Client: What surface of the target does the binder cover?

Consultant: The target is a head decoration protein from Brevundimonas. The binder, a 72-residue minibinder, lays two helices across a patch of strands, loops and short helical stretches, with hydrophobic side chains among polar and charged ones. Every structure and binding change here comes from computational prediction rather than laboratory measurement.

Client: The target sequence is: MQVIKTNQPGTLGDLIHWEVNPTFTTEDGVLLAGSGGARVIDQFTVIAQVTASKKLQTIDFAGSGGANVAYGVSLLPAQAADGVDGEIKYLRRGPAIIHAESLVWPAGATDNQKATALAALLAQGILAKTGI

The starting binder is: SDFEEEIEREFEEMMPDVDPFLELLEEFLREEKGDGDDDEVKEILKKIKENMKEQIYEYLLKQYLEREEEEG

Computed backbone of the complex, before any changes:
Amino acid sequence: MQVIKTNQPGTLGDLIHWEVNPTFTTEDGVLLAGSGGARVIDQFTVIAQVTASKKLQTIDFAGSGGANVAYGVSLLPAQAADGVDGEIKYLRRGPAIIHAESLVWPAGATDNQKATALAALLAQGILAKTGI
Amino acid sequence: SDFEEEIEREFEEMMPDVDPFLELLEEFLREEKGDGDDDEVKEILKKIKENMKEQIYEYLLKQYLEREEEEG
């Protein structure tokens, strides 16, 4: 079975052009519980870690406490039910080169916000490039 | 200690892949920053390399703690 549990080969290749070692670059983490409904994370979403709880969520550029700082990129769709933490598999660190055009951003993200997030990923060794 | 030796061993094993990656990053950064920012680019690369050591430490610590839980 492919990592994304589909019949479409190369789906992780839609994001990851190259990585040094997926055992090193990839982690499993805790997805923050849904609030007022399920928390749904699309594949290849830029995520952040809330510093106090170490739980993950979609990056929230209006947030604080780590929520507005890119921490990694989701590799599979993930979901946390209302009031219940979920699981999420994500690209945590490099060396890795990813396709920038495949990234999913929260609605309303500006070019400056994206650039700041991509710089944070680069600090972790994740280089996002277009047209590769 | 064994843990410190393992960190250094893993770091050294990774350097043959890390050096070419850092060369690619340097080329990318020089296109963004221009030729006049040589010291800034070198400082950014130094920080990325230092952060990679911290990431190796974090990764190995997690693996060590997982082995202790299984053996406990």

Each trial makes swaps in the parent sequence, the best binder so far. Could M14L, F21I, I48M and K62N together cost the binder some of its grip?

Consultant: Yes, the predicted grip loosens greatly. In the parent, F21 on the first helix nestles among the target's W18, P95, A96, I97, G125 and L127. Binder residues M14, I48 and K62 meet target F24, L122 and E27, respectively. The variant has no reliable placement. Isoleucine may fill the ring's space poorly, but no swap can be singled out.

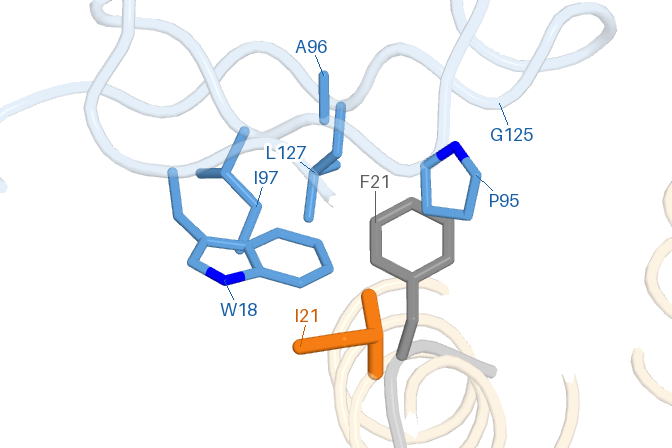
F21I, overlaid on the earlier pose near target W18, P95 and L127, with the old side chain gray, the new orange and the target blue. These views use one predicted model apiece and draw its polar contacts as dashes; the text follows the consensus of the predictions, so the two can differ.

Client: Does M52F favour binding or disfavour it?

Consultant: It favours predicted binding. On the second helix, M52 touches target P95, whereas phenylalanine also covers G94 and G125. Glycines leave the backbone exposed, which probably suits a flat ring. Binder F28 also gains contact with target K129. M52F enters the parent sequence.

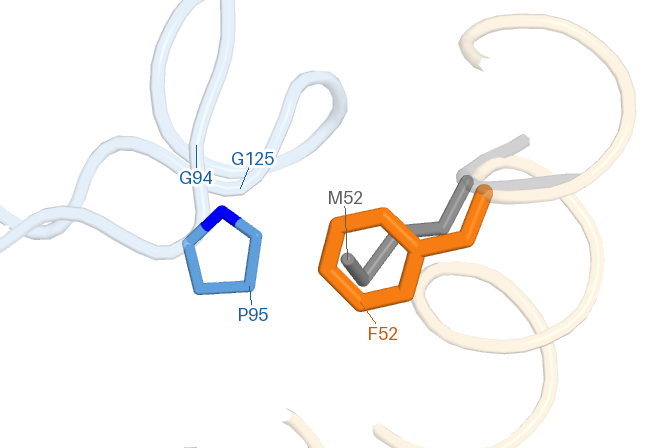
M52F beside target G94, P95 and G125.

Client: Can you estimate whether L24I with F28W improves, impairs or maintains binding?

Consultant: It likely improves predicted binding, and both swaps stay. Binder L24 only grazes target I97, while isoleucine settles against it. W28 meets target L127 and K129 as F28 does, with a broader ring. Either swap could supply a snugger hydrophobic fit.

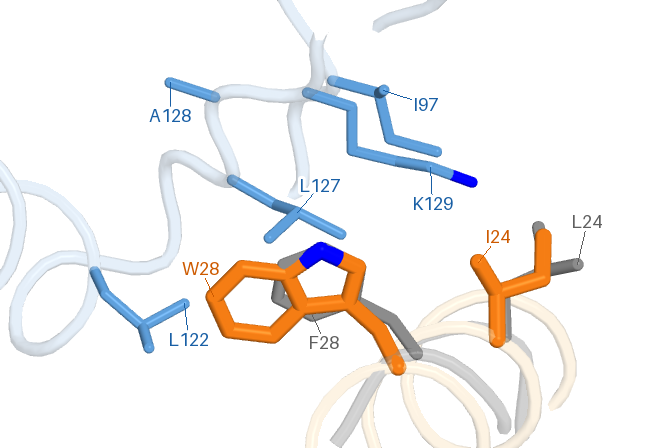
F28W and L24I near target I97, L127 and K129.

Client: Which direction does affinity move with I24L, L29F, E58Q and K62N?

Consultant: Sharply downward in the prediction. The swaps undo the isoleucine against target I97, enlarge a residue skimming target L122, and remove the charges pairing binder E58 with target R92 and R93, and binder K62 with target E27. Losing salt bridges may contribute, but the new contacts are too uncertain to tell.

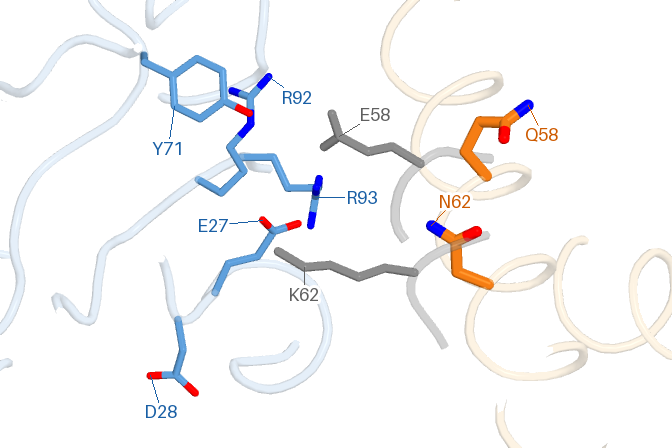
E58Q and K62N near target E27, R92 and R93.

Client: Could D17E with Q55M weaken the binder's hold?

Consultant: No, the modelled hold stays about as before, so the parent remains. Binder residue 17 rests on target V20 either way. Methionine gives up Q55's hydrogen bonds to target R93 and Q124 but lies against both, and against R92. Binder N51 also loses its bond to Q124. Packing may compensate for the missing hydrogen bonds.

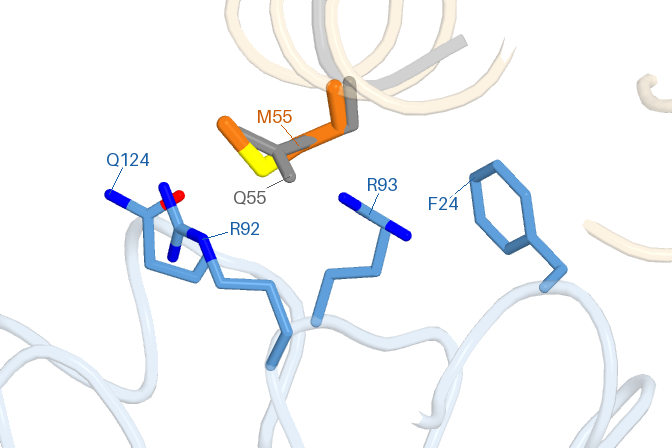
Q55M among target F24, R92, R93 and Q124.

Client: Do D17Q, L25A, K42Q and N51R favour binding or disfavour it?

Consultant: They favour it in the prediction, and all are carried forward. Q17 still meets target V20, and residue 42 has no lasting target contact. R51 keeps a hydrogen bond to target Q124, loses one to the A123 backbone, and approaches the like-charged R92. A25 withdraws from target L122 and mostly from L127, while binder L29 moves against L122. Binder Q55 trades its bond to target R93 for closer engagement with Q124. The helices may seat better, though no swap individually earns the credit.

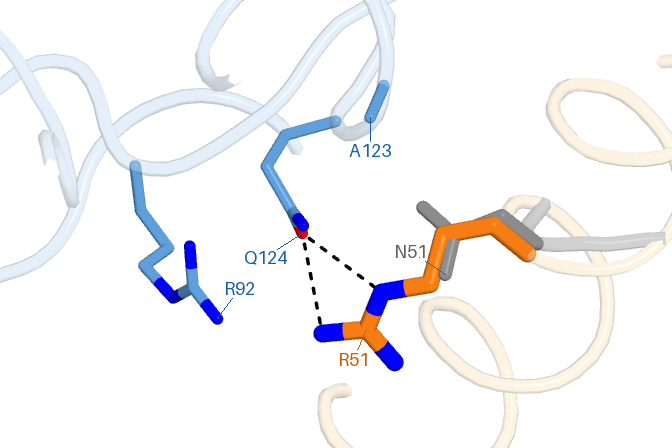
N51R near target R92, A123 and Q124.

Client: What is your estimate for F3L: improved, impaired or maintained binding?

Consultant: Likely impaired, by the prediction. Neither residue at binder position 3 contacts the target steadily, yet binder Q55 leaves target Q124 for F24. The effect is presumably indirect, and the contacts don't reveal its cause.

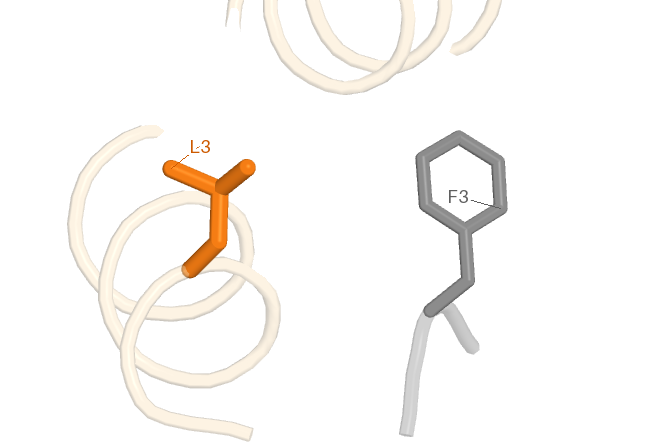
F3L, with the old binder overlaid on the new pose and no target residue close enough to draw.

Client: Which way does affinity go with F52W, I56M and K62N?

Consultant: Computed affinity falls steeply. W52 keeps target P95 and reaches F24, which binder residue 56 touches before and after. Meanwhile binder M14 loses F24, and binder Q55 loosens from target Q124. N62 forfeits lysine's salt bridge to target E27 and hydrogen bond to the D28 backbone. Crowding around F24 and the lost charge are both plausible causes.

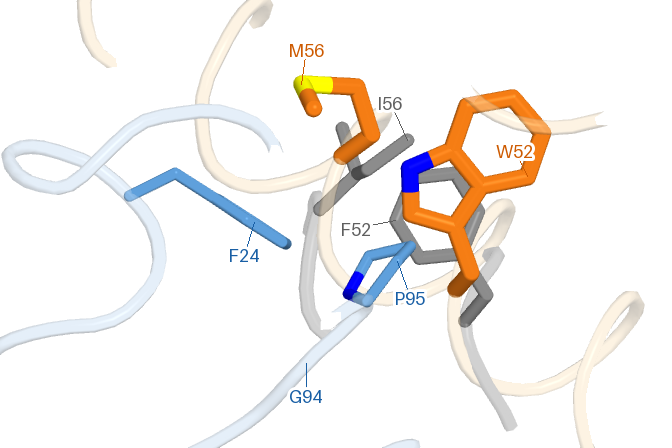
F52W and I56M near target F24, G94 and P95.

Client: Could Q55R cost the binder some grip?

Consultant: Yes, the predicted grip is far weaker. Q55 lies against target R93 and hydrogen-bonds to Q124, while the arginine variant finds no dependable pose. Since neutral methionine appears tolerated here, I suspect a long, positive side chain sits badly beside target R92 and R93.

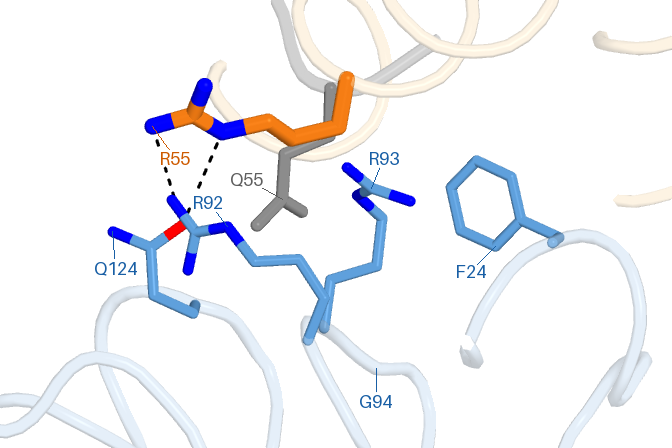
Q55R near target R92, R93 and Q124.

Client: Is binding favoured or disfavoured by M14F, V18I, F21M and I24L?

Consultant: Strongly disfavoured, in the prediction. In the parent, these first-helix positions respectively touch target F24, brush P95, fill the pocket around W18 and L127, and cover I97. The variant's placement is uncertain. All the replacements are hydrophobic, so shape probably matters, though the blame cannot be divided.

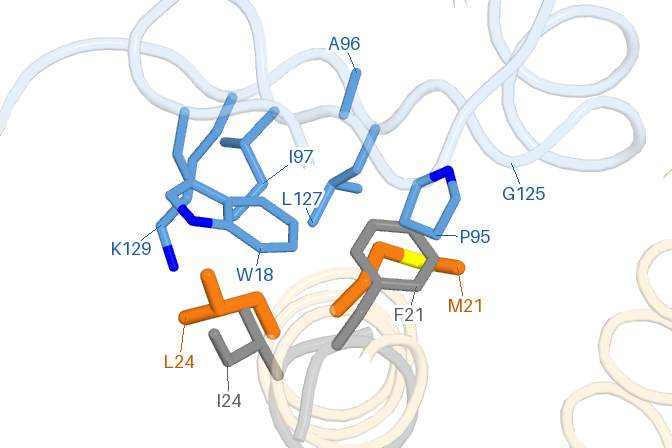
F21M and I24L near target W18, P95, I97 and L127.

Client: Would you estimate that Q17Y, F21V and W28Y improve, impair or maintain binding?

Consultant: They likely impair predicted binding severely. Tyrosines replace the glutamine on target V20 and the tryptophan spanning target L122, L127 and K129, while valine replaces the ring beside target W18 and P95. No trustworthy pose emerges. Valine may leave a cavity, consistent with the other trials that remove F21's ring, though none of these removes it alone.

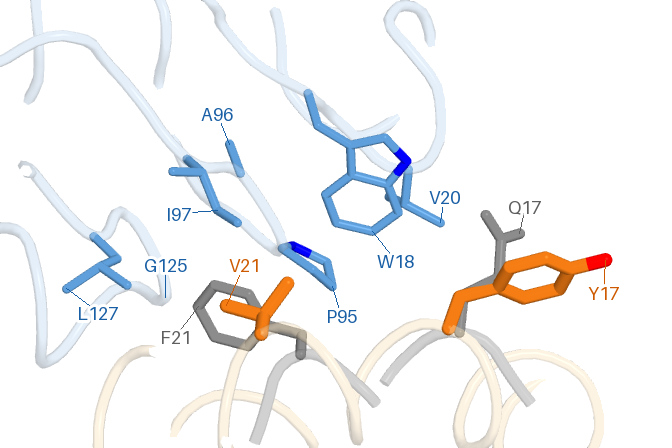
F21V and Q17Y near target W18, V20, P95 and I97.

Client: Where does affinity move with V18A, P20E and Y59W?

Consultant: Upward, as modelled, and all three join the parent sequence. W59 keeps tyrosine's contacts with target T23 and F24 and adds a hydrogen bond to the T23 backbone, which its ring NH can donate. Binder residue 18 still just brushes target P95, and residue 20 stays off the interface, although removing proline may steady the helix. Binder M14 and F21 gain target P95 and A96, respectively, while binder K62 loses its bond to target D28. Any of the swaps could contribute.

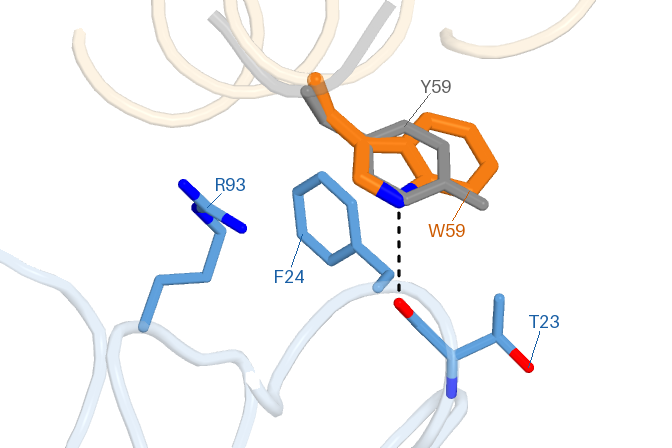
Y59W beside target T23, F24 and R93.

Client: Could L29N with I44V loosen the grip?

Consultant: Yes, the computed grip loosens greatly. Binder L29 leans on target L122, and the polar asparagine loses that contact. Binder W59 also drops its bond to target T23. Uncovering L122 is a plausible cause, but position 44, despite lacking steady target contact, could affect the binder's own packing.

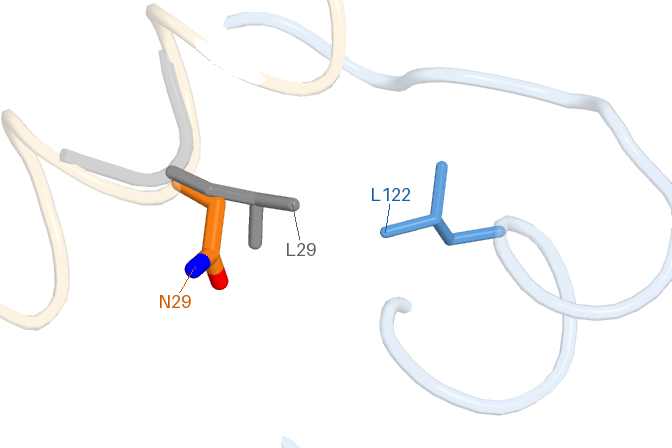
L29N beside target L122.

Client: Does F21Y work for binding or against it?

Consultant: Heavily against predicted binding. Tyrosine retains target W18, P95, A96, I97 and L127 and even hydrogen-bonds to the G125 backbone, but binder F52 loses G125. I infer that the pocket accommodates a hydroxyl poorly: burying a polar group and shifting its neighbours can cost more than a hydrogen bond repays.

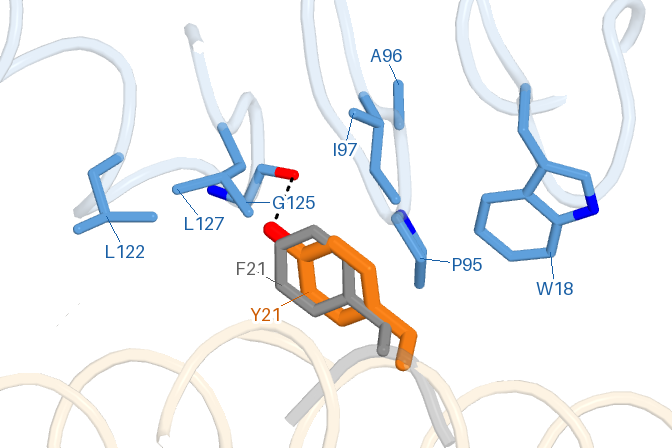
F21Y among target W18, P95, I97, G125 and L127.

Client: How would you estimate binding with M14Y, A18V, I24V and I44V?

Consultant: The prediction is that it is likely impaired. Binder residue 14 leaves target F24 and P95 for V20 and a hydrogen bond to N21. The shorter V24 on the binder only skims target I97, L127 and K129. Binder residue 18 remains marginal and 44 out of contact, while R51 loses its bond to target Q124. Thinner hydrophobic coverage may explain the combined loss.

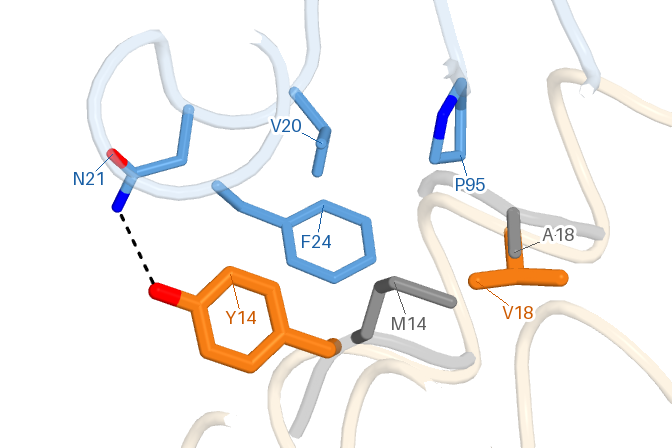
M14Y and A18V near target V20, N21, F24 and P95.

Client: Which direction does affinity take with K62N alone?

Consultant: Downward, in the prediction. Lysine forms a salt bridge with target E27, whereas the shorter, neutral asparagine makes no lasting contact. That suggests the charge pair helps. The drop is smaller than in the earlier combinations containing K62N, so their other swaps probably matter too.

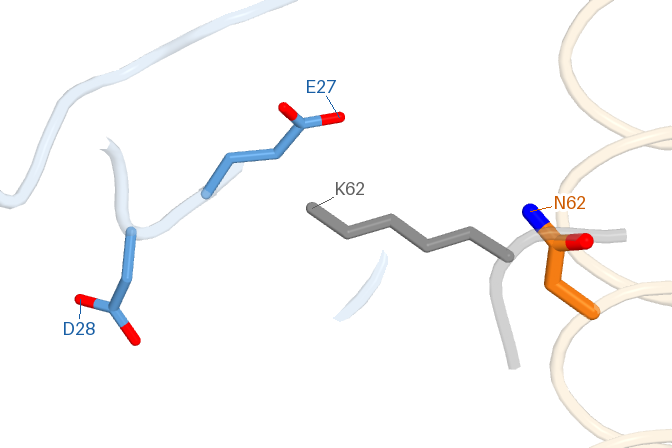
K62N near target E27 and D28.

Client: Could P16R cost the binder some of its hold?

Consultant: No, the predicted hold tightens, and the swap is kept. Neither residue contacts the target steadily. Binder M14 shifts from target P95 toward V20, and binder R51 moves away from target R92, exchanging its hydrogen bond to Q124 for packing there and a bond to the A123 backbone. Replacing proline may let the first helix settle better, but the contacts don't establish that.

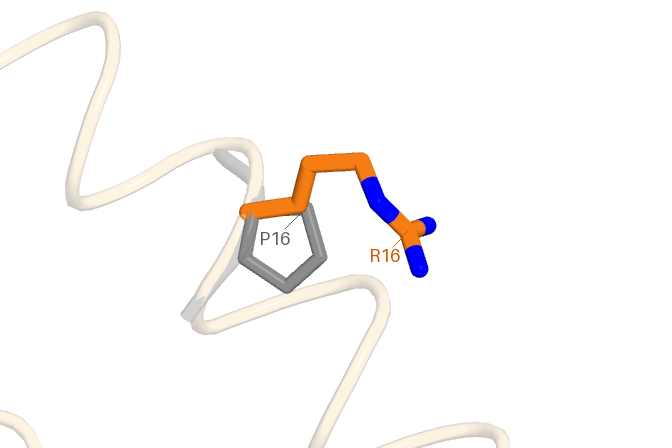
P16R, with no target residue close enough to draw.

Client: Which design comes out best overall?

Consultant: That P16R variant, with a confidently modelled interface and far better predicted binding than the start. It carries P16R, D17Q, V18A, P20E, L24I, L25A, F28W, K42Q, N51R, M52F and Y59W.

Its sequence is: SDFEEEIEREFEEMMRQADEFLEIAEEWLREEKGDGDDDEVQEILKKIKERFKEQIYEWLLKQYLEREEEEG

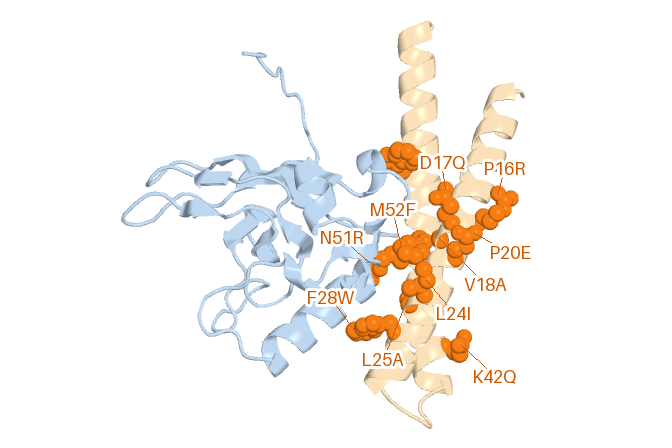
The whole final complex, with the target pale blue, the binder pale orange and side chains that differ from the start as orange spheres.

Client: So what does this target want from a binder?

Consultant: The predictions favour a well-fitted hydrophobic centre. Binder F21 fills the pocket formed by target W18, P95, A96, I97, G125 and L127, and binder F52 lies over target G94, P95 and G125. Single swaps support phenylalanine at both.

Around them, the favoured binder puts I24 on target I97, W28 on target L122 and L127, and L29 and I48 on L122. Binder M14, Q55, I56 and W59 surround target F24. Support for these choices is less direct, coming from grouped swaps or contacts alone.

At the edge, the predictions favour a neutral residue at binder position 55 and a hydrogen-bond donor at 51, near target A123 and Q124. They prefer lysine to asparagine at 62, although its salt bridge to target E27 is not evident in the final model. Away from the target, they favour keeping binder F3 and replacing P16 with arginine.

They weigh most clearly against tyrosine at binder position 21 and arginine at 55 and, more tentatively, against non-aromatic residues at 21 or a polar one at 29.